The target is an SCP domain-containing protein from cyanobacteria (Cyanophyceae), and the sequence here may be just one domain of it. The site spans an exposed strand, helical segments on either side and the neighboring loops. The binder is a 125-residue nanobody (VHH). All structures and binding effects described here are computed predictions, and none has been measured.

Target sequence: MGLSFGLGACDRITTNPEATAPLLDVGLIETQVHQLTNEQRIAHNLRPLTTDAALATIARTHSRDMADRQFFDHVNPDGKSPSDRGFAQNYPCRKDYPDYYTEGIAENLYMTDRFNSVTTYNDVPAAYDWMHELDLAEATVQGWMNSPGHRANILTGTYDREGIGVVVDEATHKVYVTQNFC

Starting nanobody: DVQLVESGGGLVQPGGSLRLSCAASGFTFRSSAMGWFRQAPGKEREFIGAISGGGGRAYYADSEQGRFTISRDNSKNTLYLQMNSLRPEDTAVYYCAKKLLEGGPVGVGIEFDYWGQGTLVTVSS

A model of the two together, with the target as the first chain:
């Protein structure tokens, strides 16, 4: 029939965590994406990448831009590629080899809902299976490793360093991840 | 799946000009660095140049600098090679190419992963 409540405070007011988005430590996600990326590289007999603060700034700026302007693309609405954004920050990433050279940074992008599922009642979201920091980091790196182009970036032997930038869009419950390589 | 289709090849007189096109499909064209290569009869495939995904930077083999221009139209998913001052030694099958890498770097002499079928350019003396 109806629910029975005891008098006084109901433990239900302490929360249903599935209804309220937990706080996310984006720095932890960035660290975990870095660790998982290097696990893949080591498993494929490659040197681990070091973190680079300038690349991390470039990466977070792009993740913020994607969230703020609601796009998901390597090339932003101003026509700037990852390498253009690097050049604008005096990060040309030039590498010389005996028979060739490269310029510019490389990039992997990931966007996901920060939940595995949502239950709705009368089209109103009521309970989420929220993802936490490690869940998001694992989904990100597994998503990249299951994508040939992204996987190729992670497994490129000539990269030495990376920067990772994670942004949570609180209005849409989406997480944006940018990984830049040099 | 990735498809690259070159067109615009043909017979041209020495000193003439030709514009090649490469129609691309099966991937996000604007995010991919693209390249042009050629292969003359009996020779190995030779790098001509490459262009960034946004089109803001193009890179050319030293021997081709100044005569060839790479451009792209991301609204039409098309890569172009404008060739001027053609010489008999430019006779080759010309290929467009795409790297597997997402948003990857560009430069001179880099390797590419996907190739078109090619278009023949003959410069007849």
């Amino acid at each position: 029939m109806g629910l029975s409540f005891g008098l006084g405070a109901c433990d239900r007011i302490t929360t249903n965590p599935e209804a309220t988005a937990p706080l996310l430590d984006v720095g932890l996600i960035e660290t975990q994406v870095h660790q998982l990326t290097n696990e893949q590289r080591i498993a494929h007999n490659l040197r681990p990448l070091t973190t680079d603060a300038a690349l991390a700034t470039i990466a977070r700026t792009h993740s913020r831009d994607m969230a703020d302007r609601q796009f998901f693309d390597h090339v932003n609405p101003d026509g700037k590629s990852p390498s253009d954004r690097g050049f604008a920050q005096n990060y040309p990433c030039r590498k010389d080899y005996p028979d060739y050279y490269t310029e510019g940074i490389a990039e992997n992008l990931y966007m996901t809902d920060r939940f595995n599922s949502v239950t709705t009642y009368n089209d109103v979201p009521a309970a989420y299976d929220w993802m936490h920091e490690l869940d998001l980091a694992e989904a990100t790196v597994q998503g990249w490793m299951n994508s040939p182009g992204h996987r190729a970036n992670i497994l490129t032997g000539t990269y030495d360093r990376e920067g990772i930038g994670v942004v949570v869009d609180e209005a849409t419950h989406k997480v944006y991840v940018t990984q830049n390589f040099c | 799946d990735v498809q690259l289709v070159e067109s615009g090849g043909g017979l041209v007189q020495p000193g003439g000009s030709l514009r090649l096109s490469c129609a691309a499909s099966g991937f996000t064209f604007r995010s991919s660095a693209m390249g042009w290569f050629r292969q003359a009869p009996g020779k190995e495939r030779e790098f001509i140049g490459a262009i960034s995904g946004g089109g803001g930077r193009a890179y050319y083999a030293d021997s081709e600098q100044g005569r060839f221009t790479i451009s792209r139209d991301n609204s039409k998913n098309t890569l172009y090679l404008q060739m001027n001052s053609l010489r008999p030694e430019d006779t080759a099958v010309y290929y467009c190419a795409k790297k597997l890498l997402e948003g990857g770097p560009v430069g001179v002499g880099i390797e590419f992963d996907y190739w078109g079928q090619g278009t023949l350019v003959t410069v007849s003396s």

Residues are numbered sequentially along each chain, not by an antibody scheme. In the starting model, CDR3 makes most of the interface. Binder Gly103, Val106 and Val108 form backbone hydrogen bonds with target Glu107, Glu103 and Tyr101, respectively, while binder Leu100, Leu101 and Glu102 lie against the target helix around Gly149 to Asn153. In CDR1, Arg30 forms a salt bridge with target Asp73. In CDR2, Arg57 rests on target Phe87 and pairs with target Glu103. Each variant is made from the best design so far and compared with it.

The first variant is Y59R, in CDR2, and predicted affinity falls. Binder Tyr59 lies against target Tyr101 and Glu103 and hydrogen-bonds to the latter. Arginine might seem a natural partner for that glutamate, but the variant cannot be placed reliably on the target, so its contacts are unknown. Possibly a flexible, charged side chain is a poor substitute for a ring that supplies both a flat surface and a hydrogen bond. Tyr59 stays.

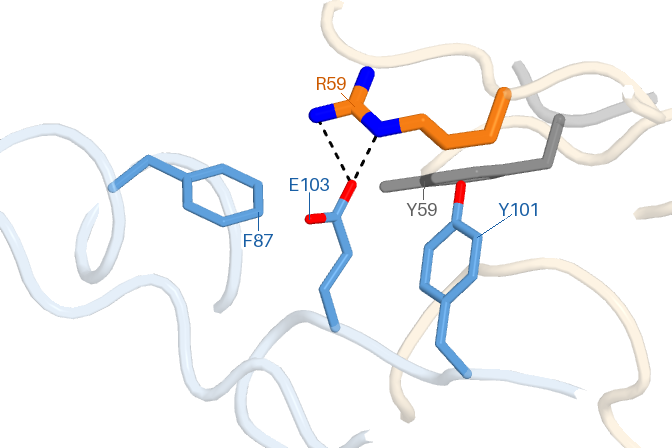
Y59R, with the old side chain in gray, the new one in orange, and target Phe87, Tyr101 and Glu103 in blue. The close-ups each come from a single predicted structure, whose polar contacts are dashed; some don't hold up in repeat predictions, and the text doesn't count them.

P105F, in CDR3, is predicted to impair binding. Binder Pro105 sits against target Ala106, between binder residues that pair with the target's backbone. There is no dependable model of the phenylalanine complex. Proline restricts backbone rotation, so one reading is that it holds this stretch in a shape suited to that pairing. The change is dropped.

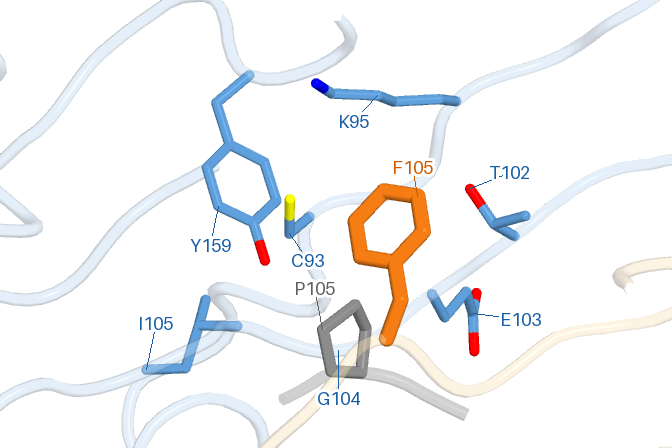
P105F beside target Thr102, Glu103, Gly104, Ile105 and Tyr159.

With P105I, predicted affinity also drops, and the starting design stands. Isoleucine is smaller than phenylalanine, hydrophobic and common in strands, so it could in principle replace proline's contact with target Ala106. Its binding geometry is uncertain, but the result suggests that those qualities are not enough here.

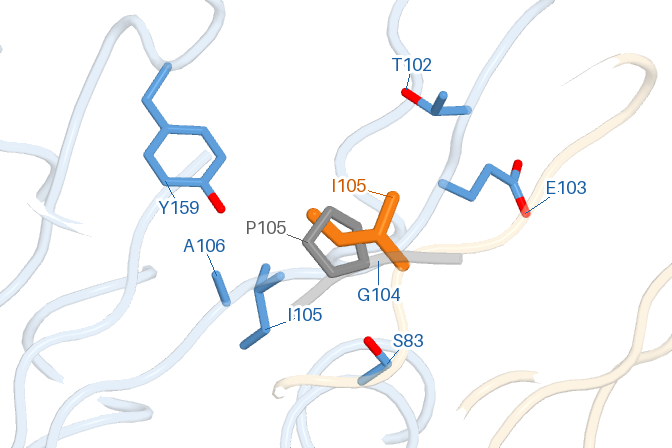
P105I with target Ser83, Gly104, Ala106 and Tyr159.

E102N lowers predicted affinity. Binder Glu102 is a well-connected CDR3 residue: it hydrogen-bonds to target His74, nestles against target Gly149 and His150, and makes backbone-mediated hydrogen bonds with target Gly149 and Asn153. Asparagine is neutral and one carbon shorter, so it may lack the reach or charge that suits the histidines. No trustworthy structure is available to check this, and the glutamate is kept.

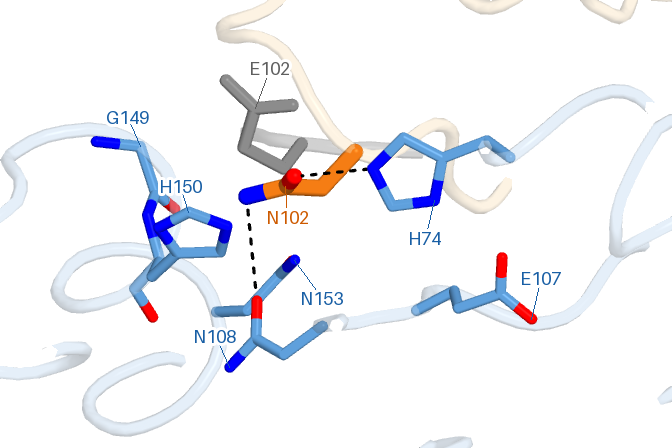
E102N among target His74, Gly149, His150 and Asn153.

The next variant, P105M, is predicted to weaken binding and is set aside. Methionine can adapt to many nonpolar surfaces, but the modelling does not establish whether it reaches target Ala106 as proline does. A flexible side chain offers none of proline's backbone restraint, which may be what is missing.

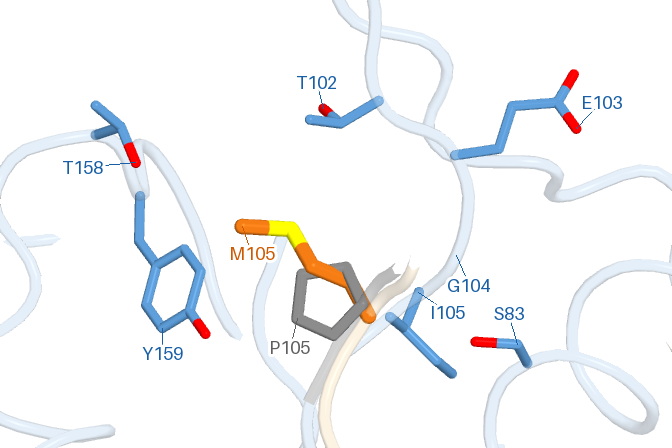
P105M near target Thr102, Gly104, Thr158 and Tyr159.

S31G, in CDR1, leaves predicted affinity about the same. Binder Ser31 hydrogen-bonds to target Asp73 and leans on target His74, whereas glycine only grazes target Val75. Losing these contacts at no clear cost suggests that they contribute little, as is common for surface hydrogen bonds that compete with water. With nothing gained, serine remains.

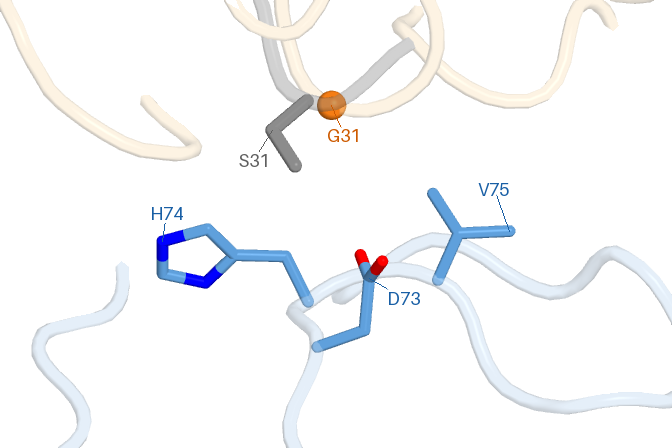
S31G next to target Asp73, His74 and Val75.

For P105A, predicted affinity falls. Alanine should be small enough to fit where proline meets target Ala106, although the complex is too uncertain to show it. Since small and large replacements both lose, excess bulk cannot be the whole explanation, and the shape and rigidity of the proline ring become the likelier reason. Pro105 is retained.

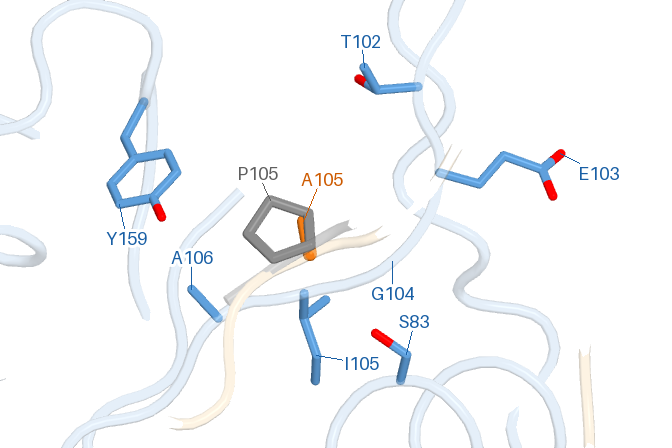
P105A with target Gly104, Ile105, Ala106 and Tyr159.

G109P, further along CDR3, is predicted to impair binding. Binder Gly109 only brushes target Tyr100, so there is little direct contact to lose, and the variant has no well-defined bound arrangement. The glycine does sit between binder Val108 and Ile110, which engage target Tyr101 and Tyr100. Proline may forbid the backbone angles that let both neighbors settle, and the change is discarded.

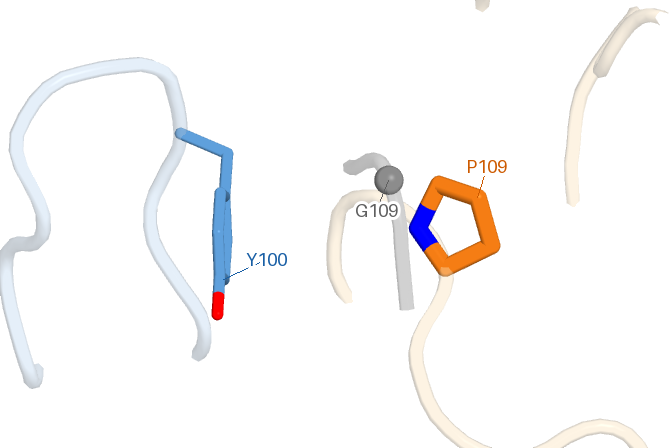
G109P beside target Tyr100.

S31T reduces predicted affinity and is not kept. Threonine retains a hydroxyl, but without a reliable complex it is unclear whether serine's contacts with target Asp73 and His74 survive. Given that glycine is tolerated, the likely trouble is the added methyl branch, which could crowd the site or alter the loop's preferred shape.

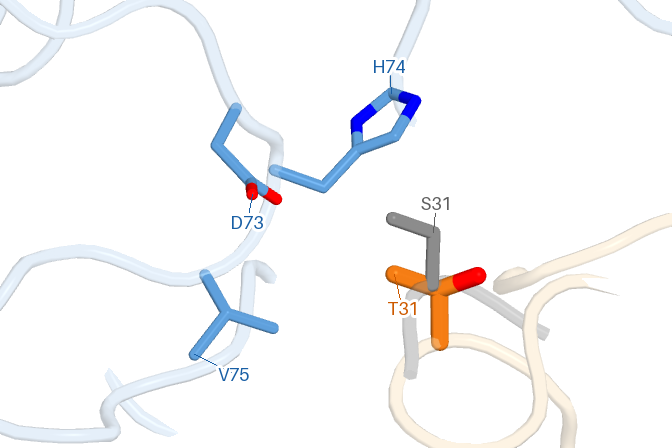
S31T with target Asp73, His74 and Val75.

Predicted affinity goes down with G104W. Binder Gly104 makes only glancing contact with target Ile105 and Ala106, and where the tryptophan would settle is unresolved. Sparse contacts around a glycine need not mean there is a pocket to fill. This one may let CDR3 bend close to the target, and it stays in place.

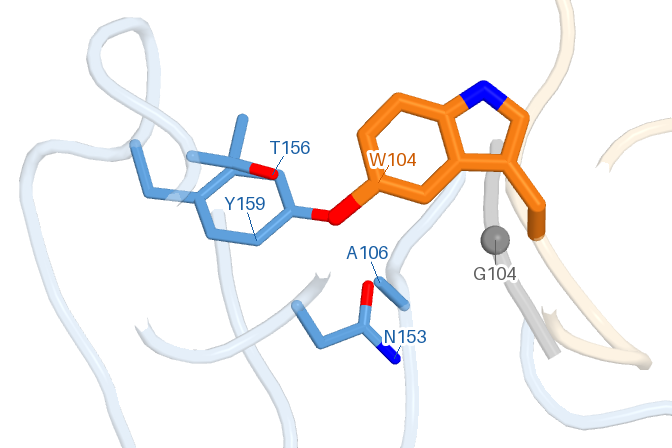
G104W near target Ala106, Asn153, Thr156 and Tyr159.

One position earlier, G103L is predicted to hurt binding. Binder Gly103 bonds main chain to main chain with target Glu107, which requires a close approach. A leucine side chain could obstruct that approach, though the variant gives no credible placement to confirm it. The starting sequence is still the best design so far.

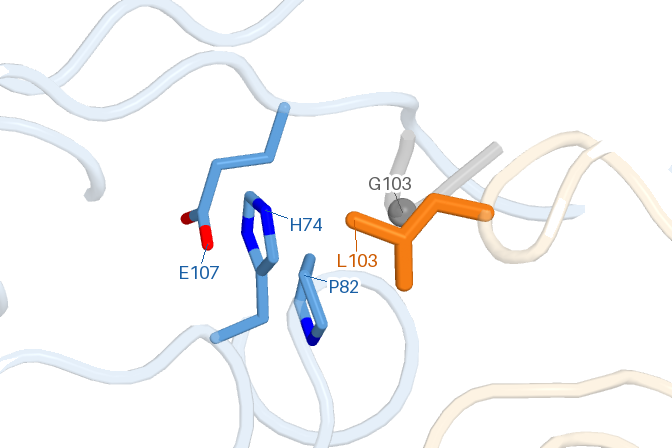
G103L among target His74, Pro82 and Glu107.

With S52L, in CDR2, predicted affinity rises. Binder Ser52 has no consistent contact with the target, while leucine reaches the ring of target Phe87. Covering an aromatic surface with a nonpolar side chain is a plausible source of the gain. Other contacts shift too: binder Arg30 now rests on target Val75, binder Gly55 gains a backbone hydrogen bond to target Asp84, and binder Ser31 loses its hydrogen bond to target Asp73. Some of the benefit may therefore come from how the loops settle. Leu52 is carried forward.

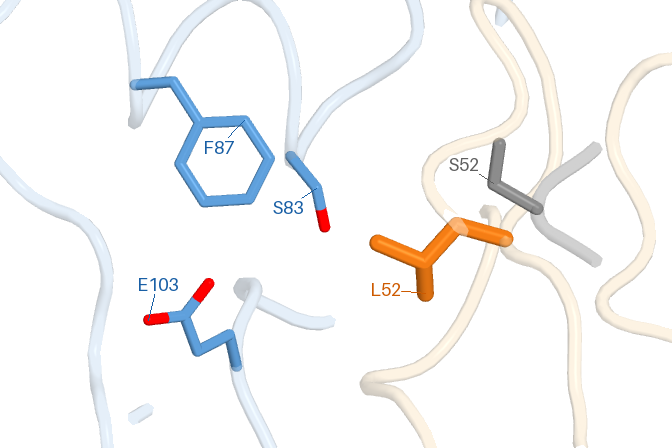
S52L with target Ser83, Phe87 and Glu103.

Adding A58T makes no appreciable difference to predicted affinity. Neither alanine nor threonine at this CDR2 position keeps in touch with the target, which fits the neutral result. A backbone hydrogen bond appears elsewhere, between binder Glu102 and target Glu107, but brings no evident advantage. The design keeps Ala58.

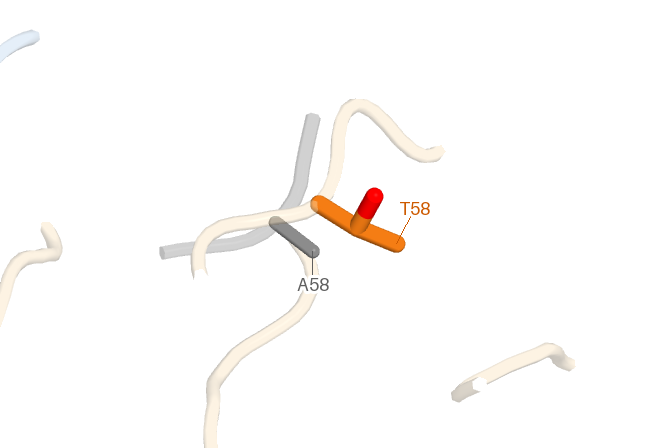
A58T, with no target residue close enough to be drawn.

G55E is predicted to improve binding. Binder Gly55 offers only its backbone hydrogen bond to target Asp84. Glutamate preserves that bond, lies against target Lys80 and Asp84, and forms a salt bridge with the lysine. It also brings a negative charge close to that aspartate, but the salt bridge and added contact apparently outweigh the repulsion. The best design so far becomes S52L/G55E.

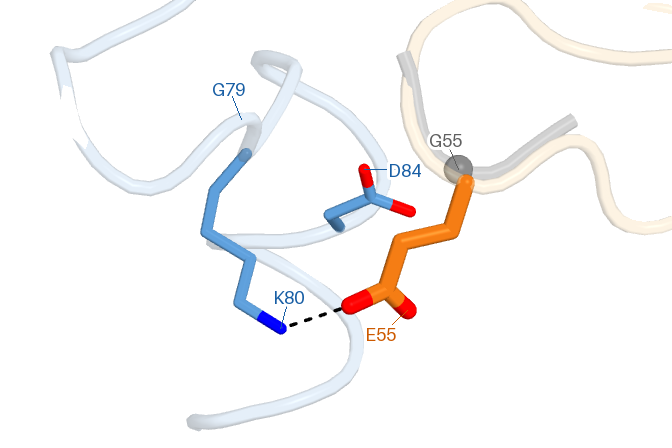
G55E beside target Gly79, Lys80 and Asp84.

On that background, E102R makes predicted affinity fall sharply. Arginine keeps much of what binder Glu102 has here, including contact with target Gly149 and His150 and backbone hydrogen bonds with target Glu107 and Asn153. It still touches target His74, but loses the hydrogen bond to it and forms one to target His150. Taken with E102N, this suggests that the site prefers a carboxylate of glutamate's reach beside the histidines. A similar set of contacts can hide very different chemistry, and the change is rejected.

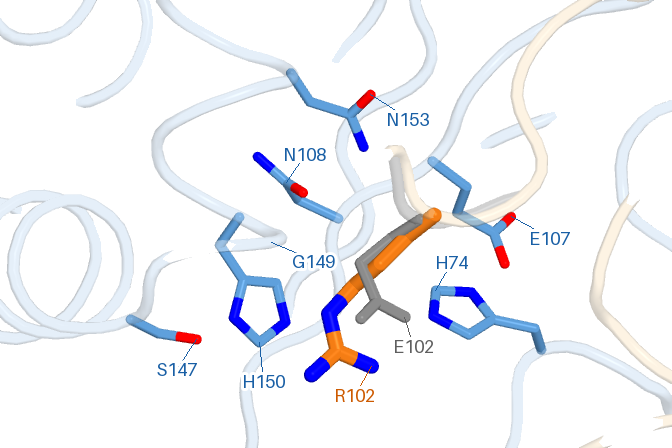
E102R among target His74, Glu107, Gly149, His150 and Asn153.

G107Y, in CDR3, gives a large rise in predicted affinity. Binder Gly107 only skims target Tyr101 and Thr102, whereas the tyrosine lies against target Tyr100 and Thr102. Side chains two apart on a strand point the same way, so this pair can offer a shared surface for a broad ring. The neighbors gain side-chain contact as well: binder Val106 with target Glu103, binder Val108 with target Tyr101, and binder Ile110 with target Tyr100, the latter two restoring contacts seen in the starting model. The ring probably both covers exposed surface and steadies this stretch of CDR3. Tyr107 joins Leu52 and Glu55.

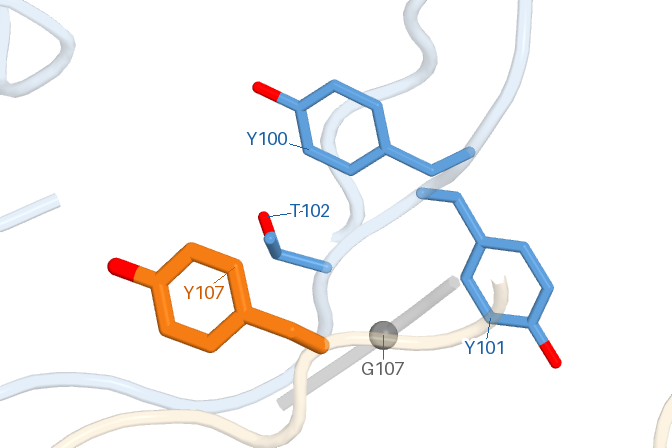
G107Y with target Tyr100, Tyr101 and Thr102.

P105W is predicted to impair binding severely. Binder Pro105 now contacts target Gly104 and Ala106. Tryptophan touches both and adds target Thr102, Ile105 and Tyr159, while binder Gly104 gains a backbone hydrogen bond to target Ser83. These extra contacts do not explain the loss. As with the other replacements here, the cost may lie in giving up proline's control of the loop, so proline stays.

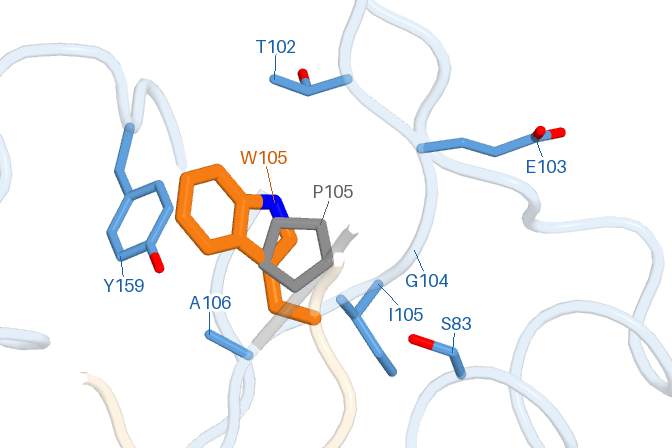
P105W near target Ser83, Thr102, Gly104, Ile105, Ala106 and Tyr159.

Y59R, now made on S52L/G55E/G107Y, again lowers predicted affinity. This time the contacts can be read. Arginine forms a salt bridge with target Glu103, but gives up tyrosine's hydrogen bond to it and the ring's contact with target Tyr101 and Glu103. Binder Pro105 also picks up contact with target Thr102, without rescuing the variant. The ion pair seems to be worth less than the aromatic fit it replaces, perhaps because charged groups pay a price for shedding water. Tyr59 is kept.

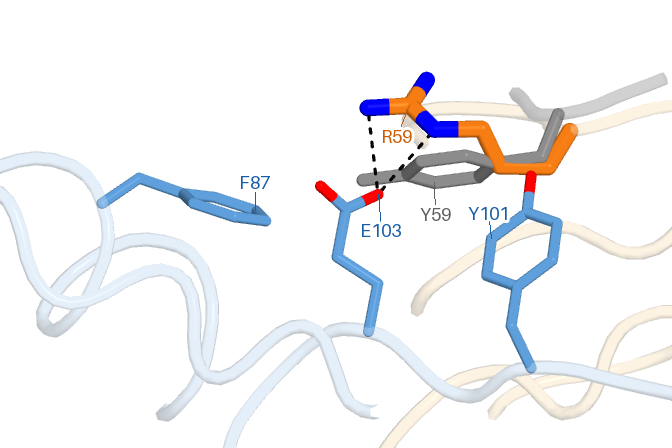
Y59R beside target Phe87, Tyr101 and Glu103.

The best design overall is S52L/G55E/G107Y. Its predicted affinity is far higher than that of the starting nanobody, and its interface is modelled with confidence.

Final nanobody: DVQLVESGGGLVQPGGSLRLSCAASGFTFRSSAMGWFRQAPGKEREFIGAILGGEGRAYYADSEQGRFTISRDNSKNTLYLQMNSLRPEDTAVYYCAKKLLEGGPVYVGIEFDYWGQGTLVTVSS

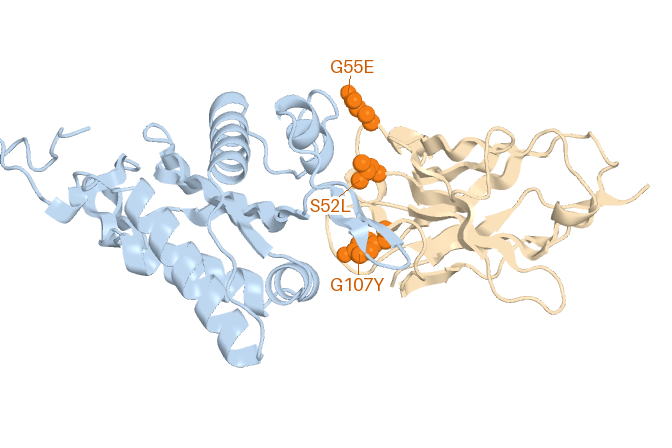
The whole final complex, with the target in pale blue, the binder in pale orange and the side chains changed by S52L/G55E/G107Y as orange spheres.

For this target, the predictions favor a CDR3 that runs along the exposed strand. Binder Val106 and Val108 pair with the backbone of target Glu103 and Tyr101, an aromatic ring at binder position 107 covers target Tyr100 and Thr102, and binder Ile110 adds nonpolar contact with that same target tyrosine. At the other end of the loop, binder Leu100 and Leu101 cover target Ala152, and glutamate is preferred at binder position 102, where it hydrogen-bonds to target His74. Binder Gly103, Gly104, Pro105 and Gly109 are best left alone, probably because they give the loop its shape.

Around that core, the predictions favor a nonpolar side chain at binder position 52 against target Phe87, an acidic one at binder position 55 beside target Lys80, and tyrosine at binder position 59 against target Tyr101 and Glu103. In CDR1, Arg30 keeps its salt bridge with target Asp73, though no variant tests its importance, and position 31 does best with a small, unbranched residue. The changes to avoid are arginine at binder position 59, asparagine or arginine at 102, threonine at 31, bulk at 103 or 104, proline at 109, and replacement of the proline at 105, even when the substitute touches more of the target.